# A nanobody against a bacterial HD domain-containing protein

Target: MERVQRILNHPQFKKYMELNSQAEKDREFCRHDIQHSLDVARVAYIIALENKYDLDKEIIYITALLHDIAKWKQYSQKVDHAAEGSVLASEILVDLNLNKGDTEMILDAIAKHRKKEGHSTSLSKVLYAGDKSCRQCVSCTMIEECNWFINGSTPVLNY

Starting nanobody, numbered sequentially: QVQLQESGGGLVQAGGSLRLSCAASGGTISLYAMGWFRQAPGKEREFVAASSRSGRSTYYADSVRGRFTISRDNAKNTVYLEMNSLKPEDTAVYYCAATRESGTRLDEPENYDFWGQGTQVTVSS

Co-folded model of the target and the binder:
Amino acid sequence: MERVQRILNHPQFKKYMELNSQAEKDREFCRHDIQHSLDVARVAYIIALENKYDLDKEIIYITALLHDIAKWKQYSQKVDHAAEGSVLASEILVDLNLNKGDTEMILDAIAKHRKKEGHSTSLSKVLYAGDKSCRQCVSCTMIEECNWFINGSTPVLNY
Amino acid sequence: QVQLQESGGGLVQAGGSLRLSCAASGGTISLYAMGWFRQAPGKEREFVAASSRSGRSTYYADSVRGRFTISRDNAKNTVYLEMNSLKPEDTAVYYCAATRESGTRLDEPENYDFWGQGTQVTVSS
Repeated sequence: MERVQRILNHPQFKKYMELNSQAEKDREFCRHDIQHSLDVARVAYIIALENKYDLDKEIIYITALLHDIAKWKQYSQKVDHAAEGSVLASEILVDLNLNKGDTEMILDAIAKHRKKEGHSTSLSKVLYAGDKSCRQCVSCTMIEECNWFINGSTPVLNY
Repeated sequence: QVQLQESGGGLVQAGGSLRLSCAASGGTISLYAMGWFRQAPGKEREFVAASSRSGRSTYYADSVRGRFTISRDNAKNTVYLEMNSLKPEDTAVYYCAATRESGTRLDEPENYDFWGQGTQVTVSS
């Protein structure tokens, strides 16, 4: 996955991920770091394989790596990091020599990754599902304070 | 519009091998996800194998996994189904199919827009 390696070395990607890290340094809940993005990528790819979707591994990994790059803006500027993430991702994607269709599919998936509904492509569906299913909730120390489990439900390992 | 023609079917003894070919014309297979389906008498058309548009992901029905291999030759504009360790249960008409619709599930026949005429495979016990 050559384009994935280009993202990991991209100066703007490194900058945005460092900004995320600084904005979340005291966060007690799940963080939006590189490990989270890689977990999303792996789970999204597993879901794509299970559903036999026409999706490339590289496209899924590109999308997952870029999906949270604007999280720092959400903390500082009260903007939706999904919409802003799509804008920032477009700056990085121009350096990857992707065709227009793949670029548009990636940006759409990033823009929609916080929405439960309205996913028109399989990439958008697997990114959303991967993001929701990749967390290490079975070992999390914040379960009793977590909005996902506030009704007394227990975490289930699905991926 | 892409047109698909299967070939390579025939009669083979159980345990034998056969290679099906799906030649495309009027379109370039690199723009399509490609699938193989089969239909036995009195049964519904069922999924056999699929190749993603790029060819990097391949999928198989559980009943054929490890025995069948889907592959592409973009230079010949042809998709293949290599069938090994054939069983009488593999007897069916085999169809090649193509779809251009991005992001669709490849194991559902309703998601394919273009179909070949089919080639008969008969596996004798």

The structures and binding outcomes described here are all computational predictions, not measurements.

## The CDR3 loop

What happens when R105P puts a proline into the binder's CDR3? Prediction: the design ranks lower, and the starting sequence remains the current lead. Proline restricts the backbone and removes a charge, but neither version docks reliably, so contacts cannot explain the drop.

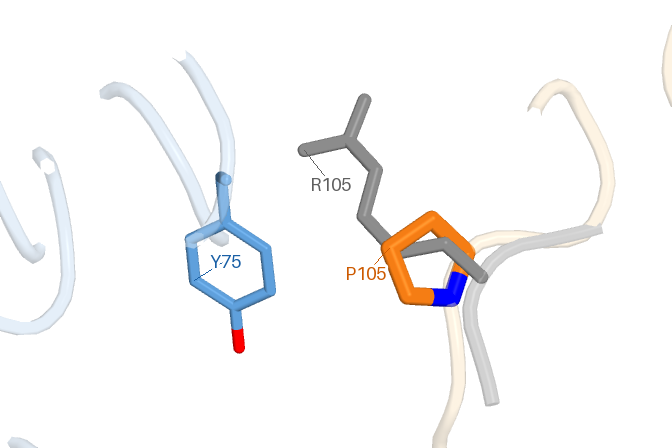
R105P near target Tyr75, with the old binder laid onto the new pose; old side chains are gray, new ones orange and target residues blue. Throughout, dashed lines are the polar contacts of just the one model drawn; the text goes by what most predictions agree on, which may be fewer bonds.

What does S102K, a positive charge in the same loop, do? Prediction: the ranking is essentially unchanged, and the edit is dropped. The binder's placement is uncertain with either serine or lysine.

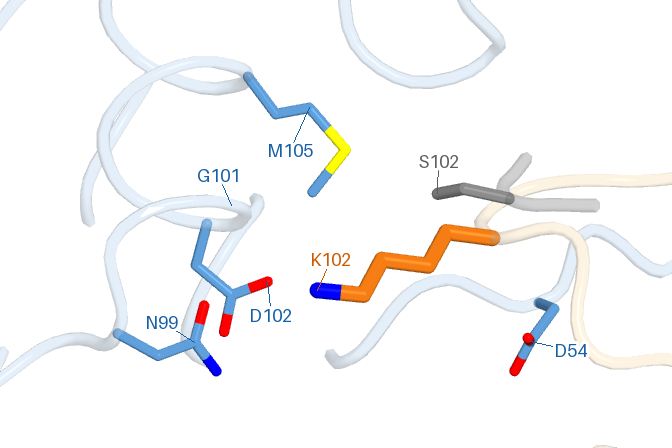
S102K with target Asp54, Asn99, Gly101, Asp102 and Met105.

How does T104M, also in CDR3, fare? Prediction: it stabilizes the complex and becomes the current lead. A defined pose emerges, with the backbone of binder Met104 hydrogen-bonded to that of target Asp54. Since this bond uses no side-chain atoms, methionine may act indirectly, perhaps by letting the loop take a shape that branched threonine disfavors.

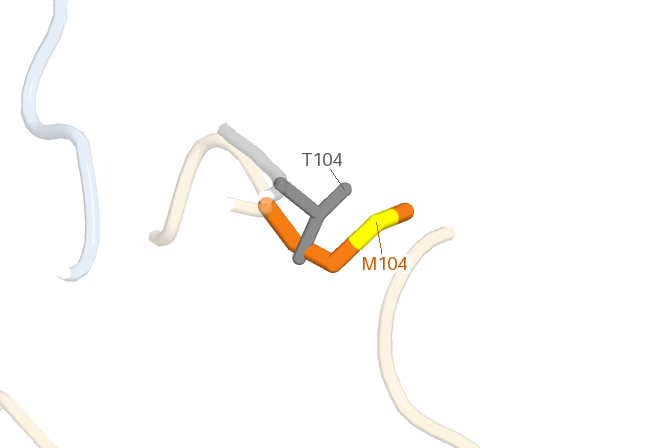
T104M, with no target residue close enough to draw.

## CDR2 and neighboring CDR1

Where does R53L+S57T take CDR2? Prediction: the design ranks far lower and is set aside. Binder Arg53 had a backbone hydrogen bond to target Asp54, and binder Ser57 grazed target Leu55; now there is no dependable pose. Trading a positive charge for a hydrocarbon beside an aspartate is a plausible cause, though this step cannot separate the edits.

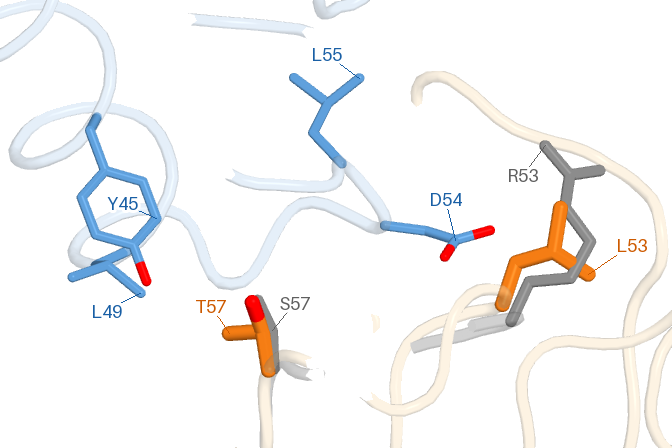
R53L+S57T laid onto the earlier pose, with target Tyr45, Leu49, Asp54 and Leu55.

What about A33V+S52D, spanning CDR1 and CDR2? Prediction: the pair strongly destabilizes the complex and is discarded. Binder Ala33 and Ser52 both rested against target Asp54, and the variant no longer docks consistently. Valine may crowd that aspartate, the new carboxylate may repel it, or both.

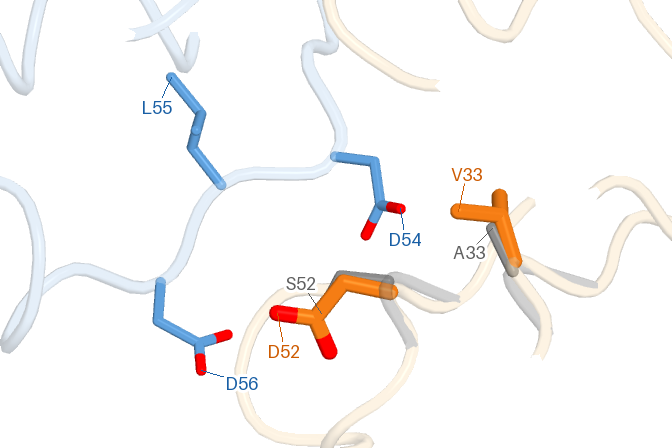
A33V+S52D laid onto the earlier pose, with target Asp54, Leu55 and Asp56.

How does S52T compare with the current lead? Prediction: it ranks higher and is carried forward. Binder Thr52 lies against target Asp54 just as serine did, so no new contact explains the gain. Threonine stays neutral and keeps the hydroxyl, while its extra methyl may make the fit snugger.

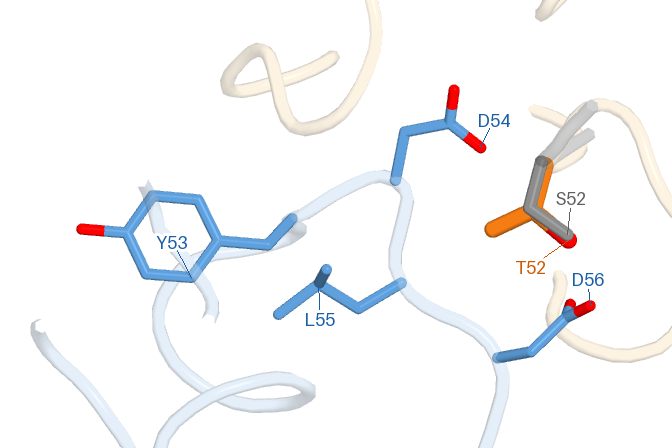
S52T with target Tyr53, Asp54, Leu55 and Asp56.

## Charged positions in CDR3

What comes of lengthening an acidic side chain with D107E? Prediction: the complex is destabilized, so the binder keeps Asp107. Both residues pack against target Lys52 and form a salt bridge with it. The contacts leave the difference unexplained, although the more flexible glutamate may cost more to hold in place.

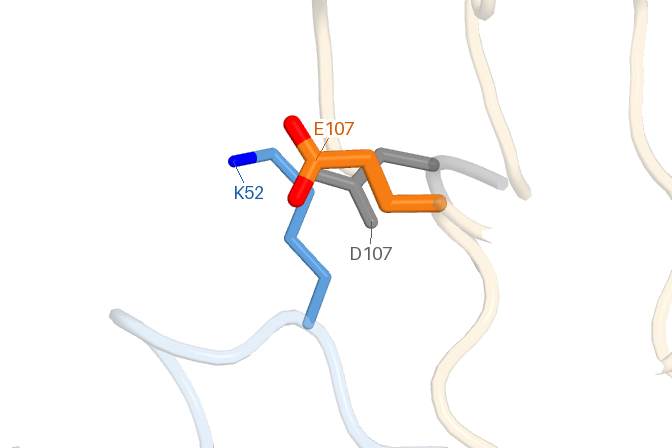
D107E with target Lys52.

And two arginines together, E101R+S102R? Prediction: this design ranks higher and takes over as the current lead. Binder position 101 only brushes target Asp54, before and after. Binder Ser102 lightly touched target Asp54 and Met105, whereas Arg102 hydrogen-bonds to target Asn99, lies against Gly101 and forms a salt bridge with the target's Asp102.

Arg102 looks the likelier contributor, but reversing the charge at 101 could also suit this acidic surface. Lysine at 102 made no difference earlier, though in a binder that had no settled pose.

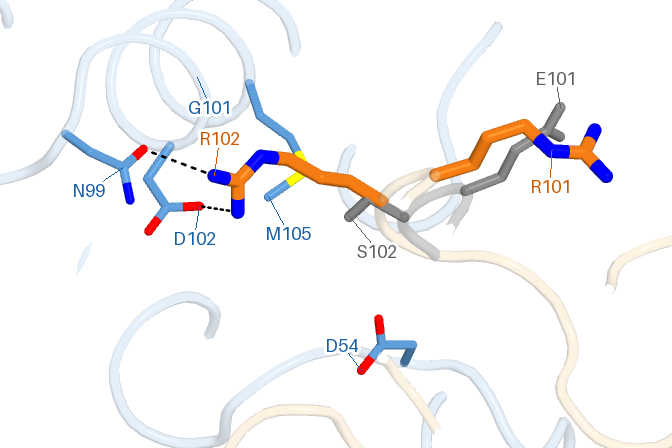
E101R+S102R with target Asp54, Asn99, Gly101, Asp102 and Met105.

## Around the rim

What follows from R56H in CDR2 with T99V in CDR3? Prediction: R56H+T99V stabilizes the complex, and both edits stay. Binder Arg56 skimmed target Glu58, while His56 has no lasting contact, and neither threonine nor valine at binder position 99 engages the target. The contacts do not account for the gain, which might arise within the nanobody.

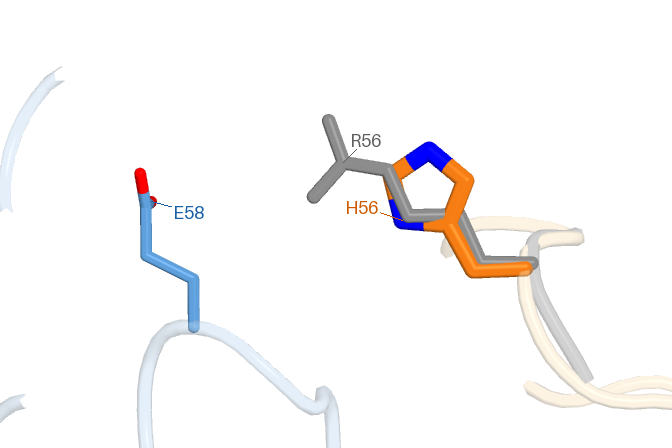
R56H with target Glu58.

Does L31D in CDR1 matter? Prediction: the ranking holds level, and the binder retains Leu31. Neither side chain makes sustained contact with the target, which probably explains why such different chemistry is tolerated.

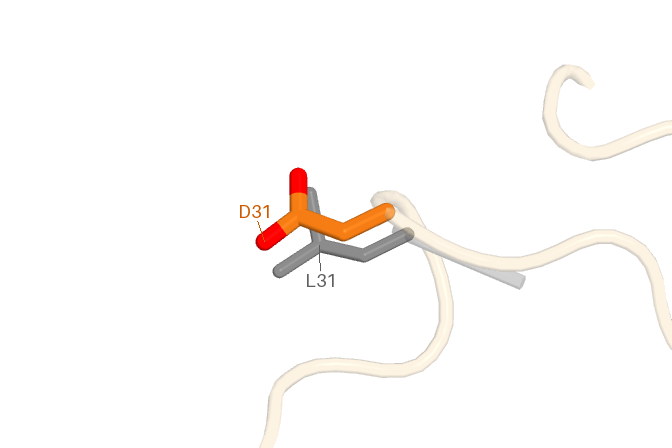
L31D, with no target residue near enough to show.

How do two conservative edits, S57T+R101K, fare? Prediction: the design ranks about the same and is not adopted. Binder Ser57 hydrogen-bonded to target Tyr45, while Thr57 only grazes Tyr45, Leu49 and Leu55. Binder Lys101 keeps arginine's charge and its faint touch on target Asp54. Tolerance of threonine here points to R53L as the likelier problem in the earlier pair.

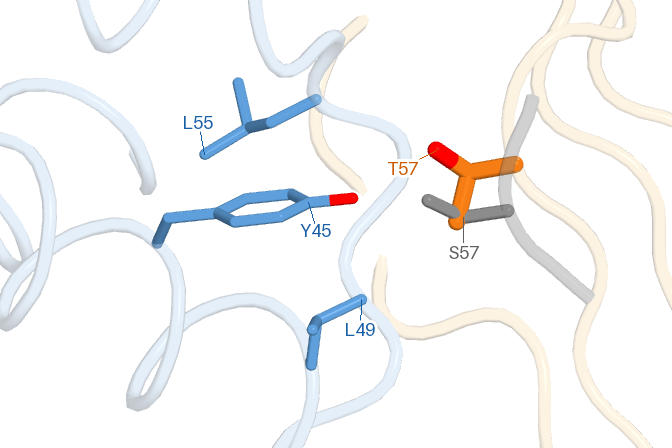
S57T with target Tyr45, Leu49 and Leu55.

What does the CDR3 proline do in this background, as R105P+N111S? Prediction: stability is about unchanged, and the current lead stands. Binder Pro105 rests on target Tyr53 as arginine did, and binder position 111 stays out of steady contact. Elsewhere, binder Arg102 gains packing on target Met105, while binder Tyr59 loses its packing on target Tyr53. These shifts may offset each other.

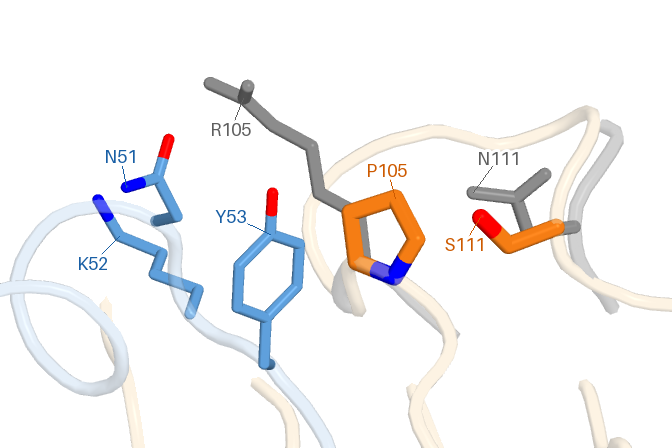
R105P+N111S with target Asn51, Lys52 and Tyr53.

## The loops around target Asp54

What is the effect of G103H+L106I in CDR3? Prediction: the design ranks lower, and neither edit is kept. Binder Gly103 made backbone hydrogen bonds to target Asp54 and Ser122. His103 engages target Thr121 and Ser122 but gives up the Asp54 bond. Binder Ile106 keeps leucine's backbone bond to target Lys52, yet no longer packs on Asp54.

Binder Met104 and Arg102 also lose their hydrogen bonds, to target Asp54 and Asn99 respectively, and binder Arg105 comes close to the like charge of target Lys52. Despite some added contacts, the loop's backbone pairing seems disrupted, and either edit could be responsible.

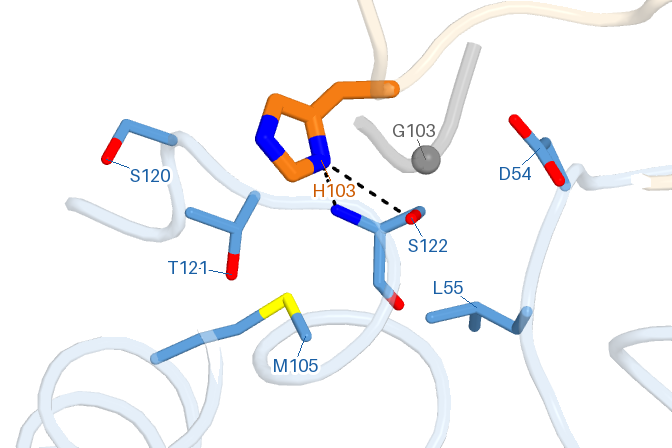
G103H with target Asp54, Leu55, Met105, Thr121 and Ser122.

How does the binder take A33L in CDR1 with R102Y in CDR3? Prediction: A33L+R102Y greatly destabilizes the complex and is left behind. No reliable pose remains. Tyrosine cannot reproduce the salt bridge from binder Arg102 to target Asp102, and leucine may be too large where binder Ala33 met target Asp54. Both enlargements of Ala33 accompany a lost pose, though neither is tested alone.

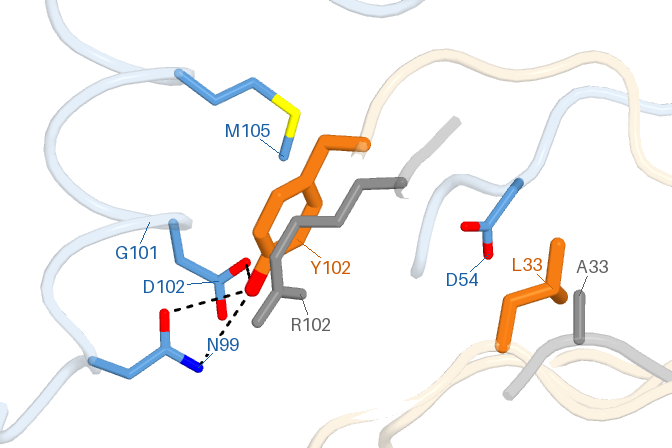
A33L+R102Y with target Asp54, Asn99, Gly101, Asp102 and Met105.

What about S54R+G103Y, in CDR2 and CDR3? Prediction: it ranks much lower, leaving the current lead in place. Binder Ser54 hydrogen-bonded to target Asp56; Arg54 forms salt bridges with target Asp56 and Asp102. Binder Tyr103 packs against target Leu55 and Met105 and hydrogen-bonds to target Asp102.

However, the backbone bond from binder position 103 to target Asp54 disappears again, as does the bond from binder Arg102 to target Asn99. The new contacts may come at the expense of a close backbone fit, though the edits' shares are unknown.

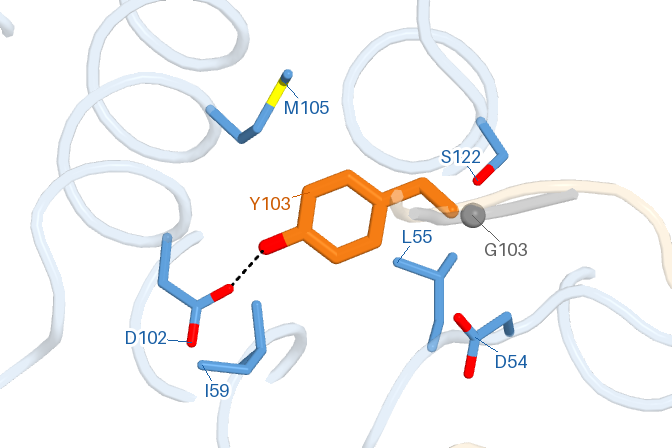
G103Y with target Asp54, Leu55, Asp102, Met105 and Ser122.

## The CDR1 edge

What does removing a methyl group with T28S do? Prediction: the ranking barely moves, so the binder keeps Thr28. Neither residue contacts the target persistently, consistent with a position outside the interface.

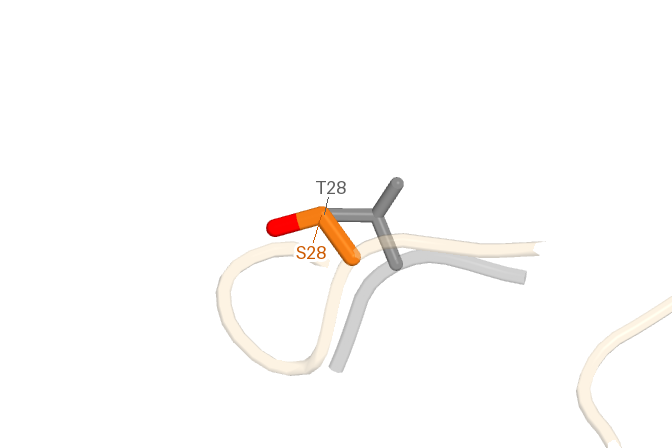
T28S, with no target residue within drawing range.

## What the target wants

The best design carries S52T+R56H+T99V+E101R+S102R+T104M. It ranks far higher than the start, and its predicted interface is moderately confident.

Final sequence: QVQLQESGGGLVQAGGSLRLSCAASGGTISLYAMGWFRQAPGKEREFVAASTRSGHSTYYADSVRGRFTISRDNAKNTVYLEMNSLKPEDTAVYYCAAVRRRGMRLDEPENYDFWGQGTQVTVSS

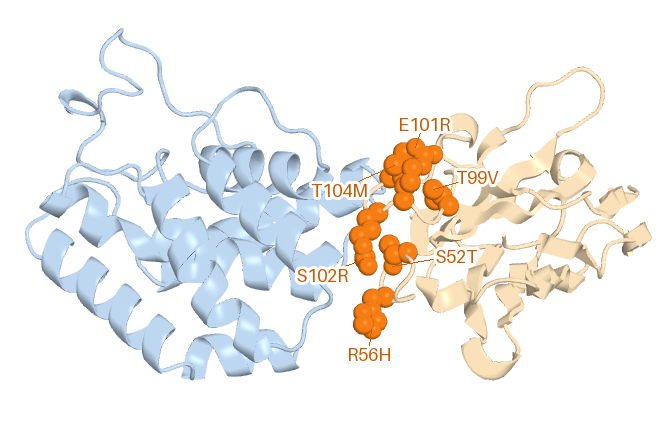
The final complex, with the target pale blue, the binder pale orange and the changed side chains as orange spheres.

The predictions favor a binder that grips the target's Lys52–Asp56 loop, largely through backbone pairing. In CDR3, that means Gly103 and Met104 bonded to target Asp54, and Leu106 bonded to target Lys52, with the short Asp107 alongside. A long, positive Arg102 reaches target Asn99 and Asp102.

Around target Asp54, the predictions favor small, neutral binder residues at 33 and 52 (alanine and threonine), with Arg53 supplying a salt bridge. Binder Ser54 and Ser57 offer hydrogen bonds to target Asp56 and Tyr45. The binder's aromatic Tyr59 covers target Leu49, Lys52 and Tyr53, and its framework Phe47 lies against Lys52.

Glutamate at binder position 107 is disfavored. On the evidence of paired edits, so are bulk at 33 or 103, an acid at 52, and loss of arginine at 53 or 102. Extra side-chain contacts are not predicted to help when they come with broken backbone pairing to target Asp54.